# Fitting a nanobody to a virulence factor domain

The surface at issue joined strands, helices and a short loop, and mixed aromatic and aliphatic side chains with polar and charged ones. It belonged to a virulence factor domain-containing protein from the FCB group of bacteria, of which the sequence below may be a single domain.

Target: MIGMAEQTTYQVLYWREIPAQIRVYANSRPKSYQLPERFQLKIDRIAMEEGLANTDAYLEQWRWTDKATREGEPEKVAQQLIEELSSD

Starting nanobody: DVQLVESGGGLVQPGGSLRLSCAASESDIGSYNMAWYRQGPGEQRELVAVILILGGTFYADSVKGRFTISRDNAKNMVYLLMSNLRPEDTAVYYCNRLLWDPWGQGTQVTVSS

Every structure and every effect on binding described here was computed, and none was measured. Residues are numbered sequentially along each chain, without an antibody numbering scheme. All swaps were in the binder, whose three variable loops are called CDR1, CDR2 and CDR3.

## Trial 1: L52→K + L99→H + W100→F

These swaps replaced one leucine in CDR2 and a leucine and a tryptophan in CDR3. The starting design could not be placed reliably on the target, so the old residues had no known partners. Modeled together, the swaps appeared to impair binding. The placement stayed uncertain, and no single swap could be blamed.

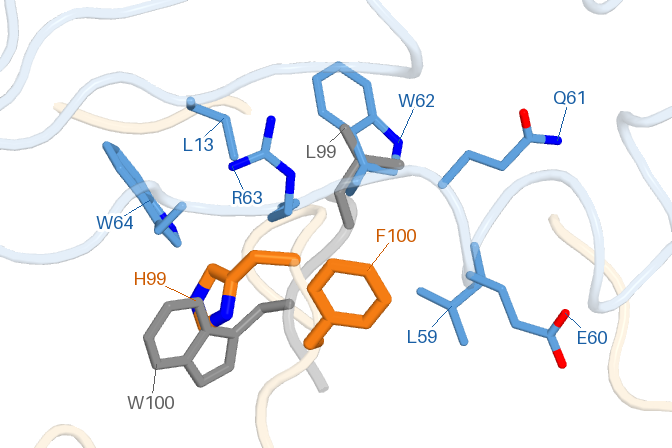
L99→H + W100→F near target L13 and L59 to W64, with the old binder laid onto the new pose, old side chains gray, new ones orange and target residues blue. These views use one predicted model apiece and draw its polar contacts as dashes; a bond that most other predictions lack is treated as absent in the text.

## Trial 2: G56→I

G56 in CDR2 had no side chain and no assignable contacts. Set against the starting design, the isoleucine variant was a weaker predicted binder. Its position was also unresolved, though a branched side chain may have restricted a turn that glycine allowed.

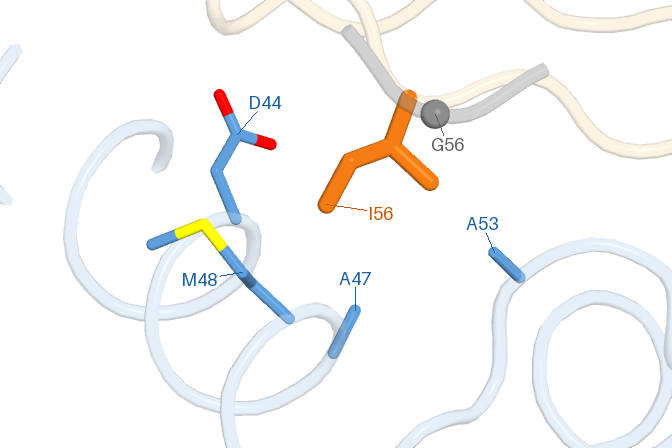
G56→I beside target D44, A47, M48 and A53.

## Trial 3: D101→N

D101 in CDR3 likewise had no established partner. When asparagine replaced it, predicted affinity fell. The swap kept the shape and removed a negative charge, but without a dependable pose that loss could not be tied to any target residue.

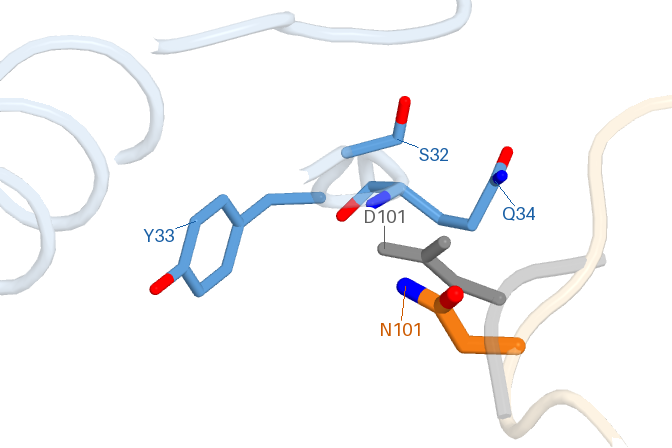
D101→N near target S32, Y33 and Q34, with the old binder laid onto the new pose.

## Trial 4: L54→Q

L54 was a hydrophobic CDR2 residue whose contacts were unknown. Glutamine here was computed to disfavor binding. No clear complex emerged, leaving only the tentative inference that a polar amide served less well than leucine's hydrocarbon.

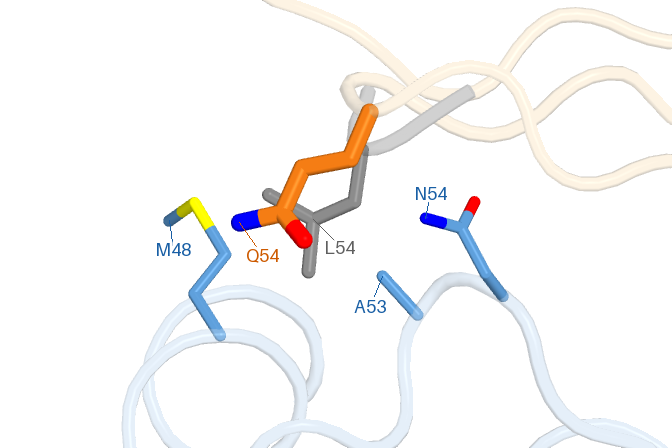
L54→Q near target M48, A53 and N54, with the old binder laid onto the new pose.

## Trial 5: N33→W + Y59→N + D101→T

This trial changed one residue in each CDR, none with identifiable contacts. The variant was predicted to bind more weakly than the start. It gained a bulky ring, lost another and shed a charge, and the uncertain structure could not separate these effects.

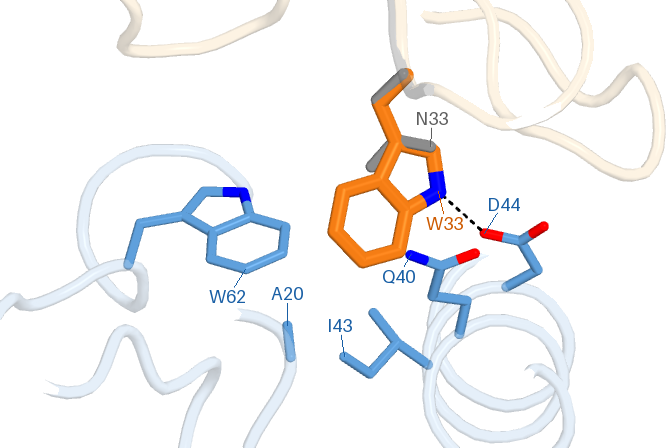
N33→W among target A20, Q40, I43, D44 and W62, with the old binder laid onto the new pose.

## Trial 6: L52→K

Here binder L52, still without known partners, was changed alone. The modeled lysine appeared to impair binding. No trustworthy contacts explained why, but this swap was unfavorable even without its two companions from trial 1.

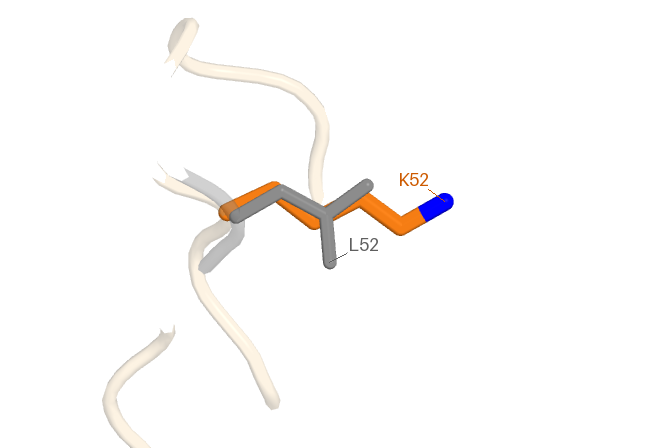
L52→K with the old binder laid onto the new pose and no target residue close enough to draw.

## Trial 7: L54→N

Binder L54, its surroundings still undefined, became asparagine. This variant was a weaker predicted binder than the start, and it too lacked a settled pose. Two amides of different lengths had now fared poorly here, suggesting a preference for nonpolar character.

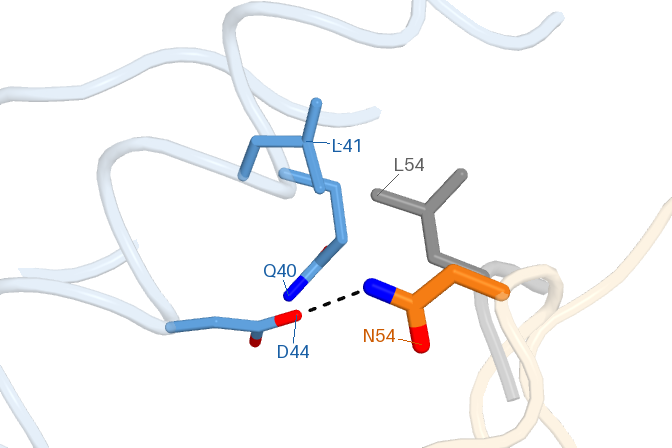
L54→N near target Q40, L41 and D44, with the old binder laid onto the new pose.

## Trial 8: Y59→M

Binder Y59 in CDR2 had no contacts that could be trusted. With methionine in its place, predicted affinity roughly held. M59 only grazed target N54, so the position probably contributed little. The starting sequence remained the best design so far.

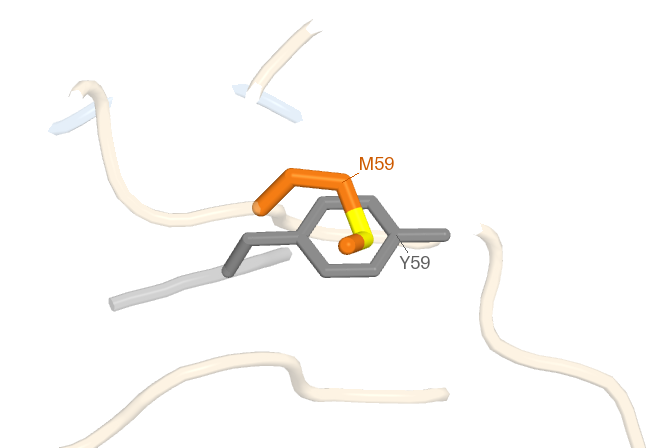
Y59→M, with no target residue close enough to draw.

## Trial 9: D101→E

This swap lengthened binder D101, which had no defined partner, by one methylene group and kept its charge. It strongly favored predicted binding, and the variant became the best design so far. The binder now had a pose whose contacts could be read, yet E101 itself touched nothing consistently. Its contacts therefore did not explain the large gain, which may have come indirectly through the shape of CDR3.

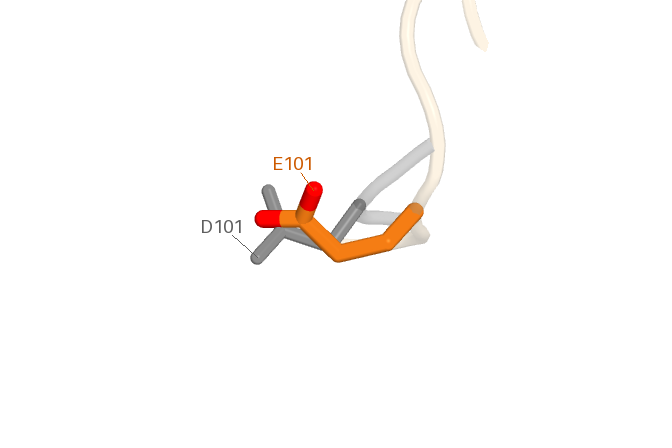
D101→E with the old binder laid onto the new pose and no target residue close enough to draw.

## Trial 10: I29→V + F58→I + L99→F

Binder I29 in CDR1 made no lasting contact. F58 in CDR2 rested on target A47, L52, T55 and Y58, and L99 in CDR3 on target L13 and W62. The triple variant was predicted to bind tighter, and all three swaps were carried forward.

The pose shifted. V29 still had no steady partner, while I58 lay against target N54, T55, Y58 and L59. F99 kept the L13 and W62 contacts and added a backbone hydrogen bond to target R23. Binder T57 and L98 gained backbone hydrogen bonds to target N54 and Q21, respectively, and E101 reached target P30. Meanwhile, binder N33 lost target Q40 and D44, and binder L47 lost target L59. The new seating plausibly helped, but no one swap could take the credit.

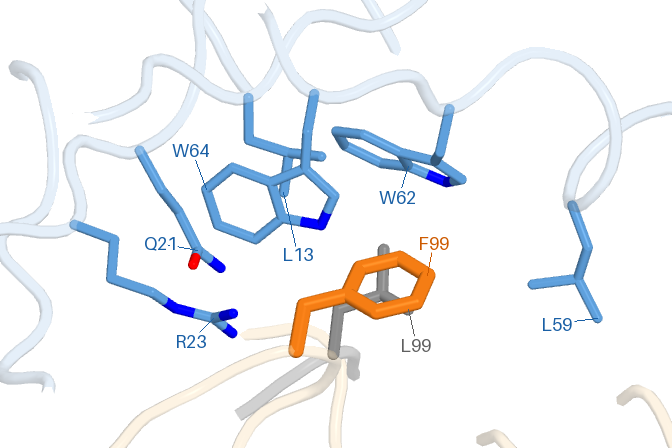
L99→F among target L13, Q21, R23, L59, W62 and W64.

## Trial 11: N33→V

Binder N33 in CDR1 now formed a hydrogen bond with target Y58. Modeling valine there appeared to enhance binding, and the swap was kept. V33 gave up that bond and leaned on target Q40. Binder L47 regained target L59, and binder L52 and I53 picked up target D44 and L41, respectively, although E101 lost contact with target R23 and K31. A compact nonpolar residue may have let CDR2 settle closer to the helix, outweighing the lost bond.

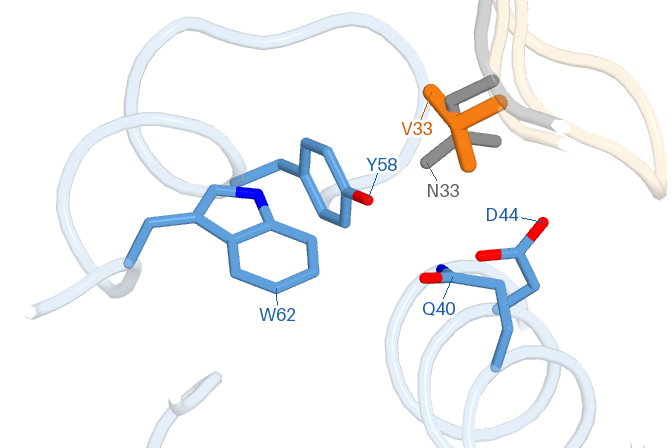
N33→V among target Q40, D44, Y58 and W62.

## Trial 12: W100→F

Binder W100 lay across target Q21, S32, Y33 and Q34. Set against the best design so far, the phenylalanine variant was a stronger predicted binder and took its place. F100 kept all those partners except Q21, and binder S31 gained target E37. A single ring perhaps fitted this strand more comfortably than the larger indole. The same swap had been part of the weaker variant in trial 1, a reminder that a combined result says little about each member.

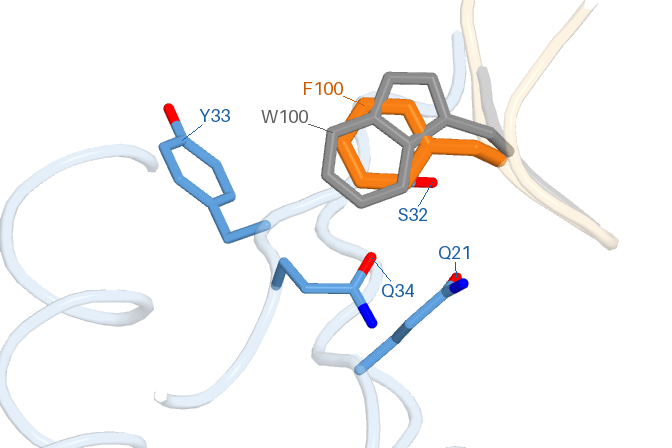
W100→F beside target Q21, S32, Y33 and Q34.

## Trial 13: F100→Y

Binder F100 covered target S32, Y33 and Q34. When tyrosine added a hydroxyl to the ring, predicted affinity stayed about level, so F100 was retained. Y100 made the same contacts plus a hydrogen bond to the backbone of target S32. That bond may only have repaid the cost of taking the hydroxyl out of water.

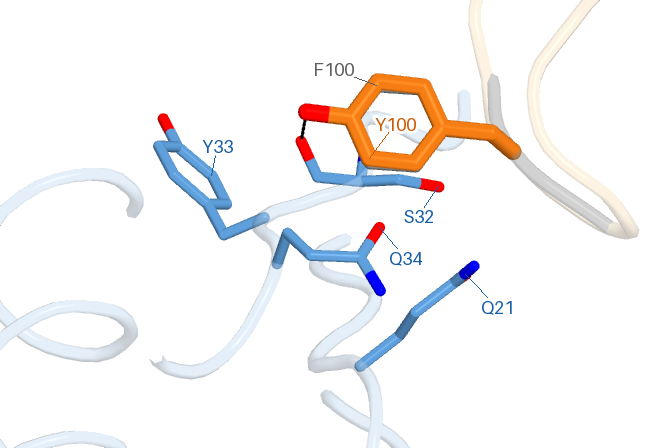
F100→Y beside target Q21, S32, Y33 and Q34.

## Trial 14: I58→L + F100→W + E101→F

Binder I58 touched target N54, T55, Y58 and L59, and F100 touched target S32 to Q34. E101 rested on target P30 and hydrogen-bonded through its backbone to target S32, including a backbone-to-backbone bond. Together the swaps were computed to disfavor binding severely, and they were discarded.

L58 exchanged target L59 for A53, and W100 reached target Q21 again. F101 touched target R23 and P30 and kept one bond to S32, but lost the backbone-to-backbone pairing. Binder S31 and L52 also lost target E37 and A53, respectively. Tryptophan had already done worse than phenylalanine at 100, and disturbed strand pairing may have added to the cost, but the shares could not be separated.

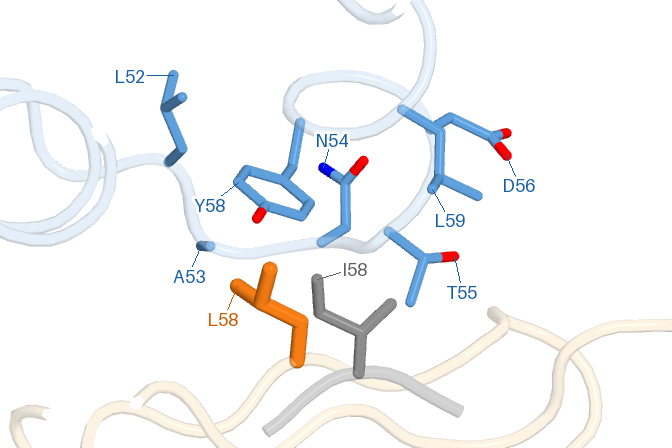
I58→L beside target L52 to D56, Y58 and L59.

## Trial 15: L52→W

Binder L52 sat against target D44, A53 and Y58. The tryptophan variant was predicted to bind about the same, and leucine stayed. W52 additionally reached target A47, M48 and L52, while binder L54 gained target L41 and a backbone hydrogen bond to D44. The bond from binder T57 to target N54 became backbone-to-backbone. However, binder S31 lost target E37 and I58 lost target T55. The site evidently had room for a larger hydrophobic group, but gains and losses seemed to cancel.

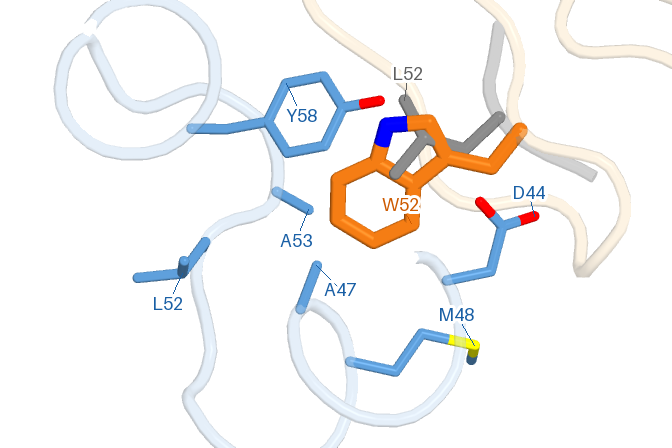
L52→W among target D44, A47, M48, L52, A53 and Y58.

## Trial 16: L54→A

Binder L54 lay along a helix, against target D44, R45 and M48. Modeled alanine appeared to impair binding and was not kept. A54 merely brushed D44. Binder L52 traded target A53 and Y58 for M48, and S31 lost target E37, although binder L47 gained target T55 and V50 gained target Y58. Leucine probably supplied both the reach and the nonpolar surface to cover methionine and the carbon portions of its charged neighbors. That reading also fitted the earlier glutamine and asparagine results.

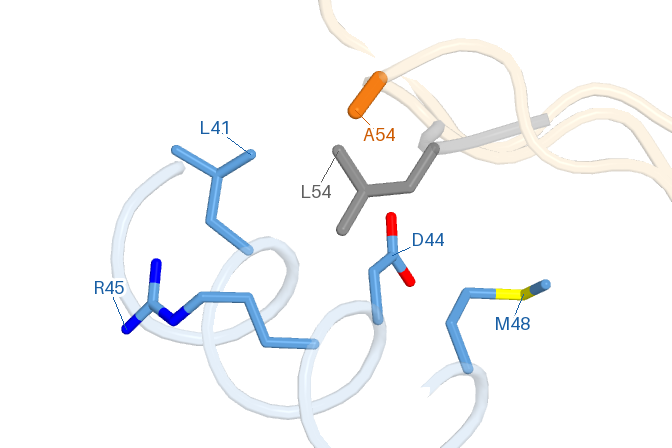
L54→A beside target L41, D44, R45 and M48.

## Trial 17: G30→S

Binder G30 in CDR1 made only glancing contact with target E37. Set against the best design so far, the serine variant was a roughly equivalent predicted binder, and glycine remained. S30 found no consistent partner, as might be expected at the rim of an interface.

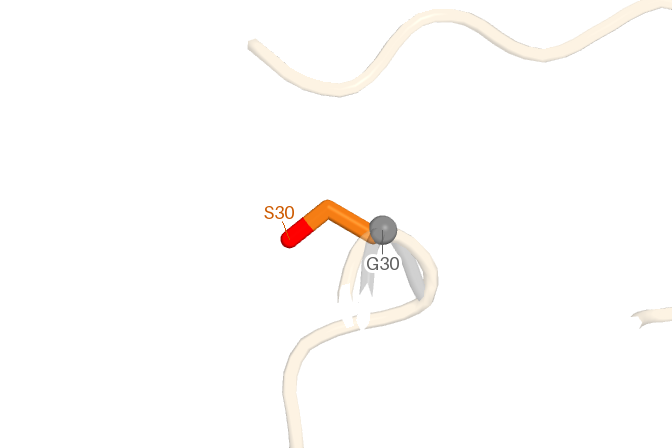
G30→S, with no target residue close enough to draw.

## The resulting design

The overall best came from trial 12 and carried I29→V + N33→V + F58→I + L99→F + W100→F + D101→E. It was predicted to bind far better than the start, with a confidently modeled interface.

Final nanobody: DVQLVESGGGLVQPGGSLRLSCAASESDVGSYVMAWYRQGPGEQRELVAVILILGGTIYADSVKGRFTISRDNAKNMVYLLMSNLRPEDTAVYYCNRLFFEPWGQGTQVTVSS

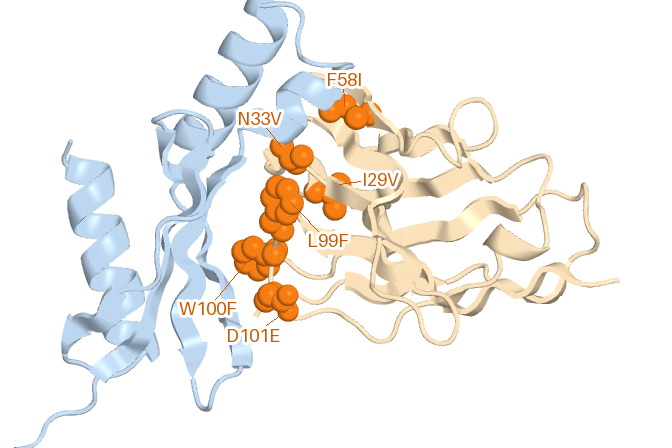
The final complex, with the target pale blue, the binder pale orange and side chains that differ from the start as orange spheres.

## What this target wants from a binder

On the strands, the predictions favored hydrophobic packing backed by main-chain hydrogen bonds. Binder L98 and F99 covered target W62, with F99 also on L13, and their backbones bonded to target Q21 and R23. Position 100 did best with a single aromatic ring against target S32 to Q34. Glutamate was strongly preferred to aspartate at 101, for unclear reasons, and in the final design its backbone paired with target S32.

On the helices and loop, the predictions favored nonpolar side chains, even beside polar target residues. These were a small valine at binder 33 against target Q40, leucine or tryptophan at 52 against target D44, A53 and Y58, and leucine at 54 against target D44, R45 and M48. Binder I53 and I58 extended this surface, though neither was tested alone. Binder D61 remained near the like-charged target D56, an untested possible weakness.

The predictions argued against alanine at 54, tryptophan at 100 and the combination of trial 14. In the poorly placed starting design, they also disfavored lysine at 52, amides at 54, isoleucine at 56 and asparagine at 101. An extra hydrogen bond or a wider footprint did not by itself improve predicted binding.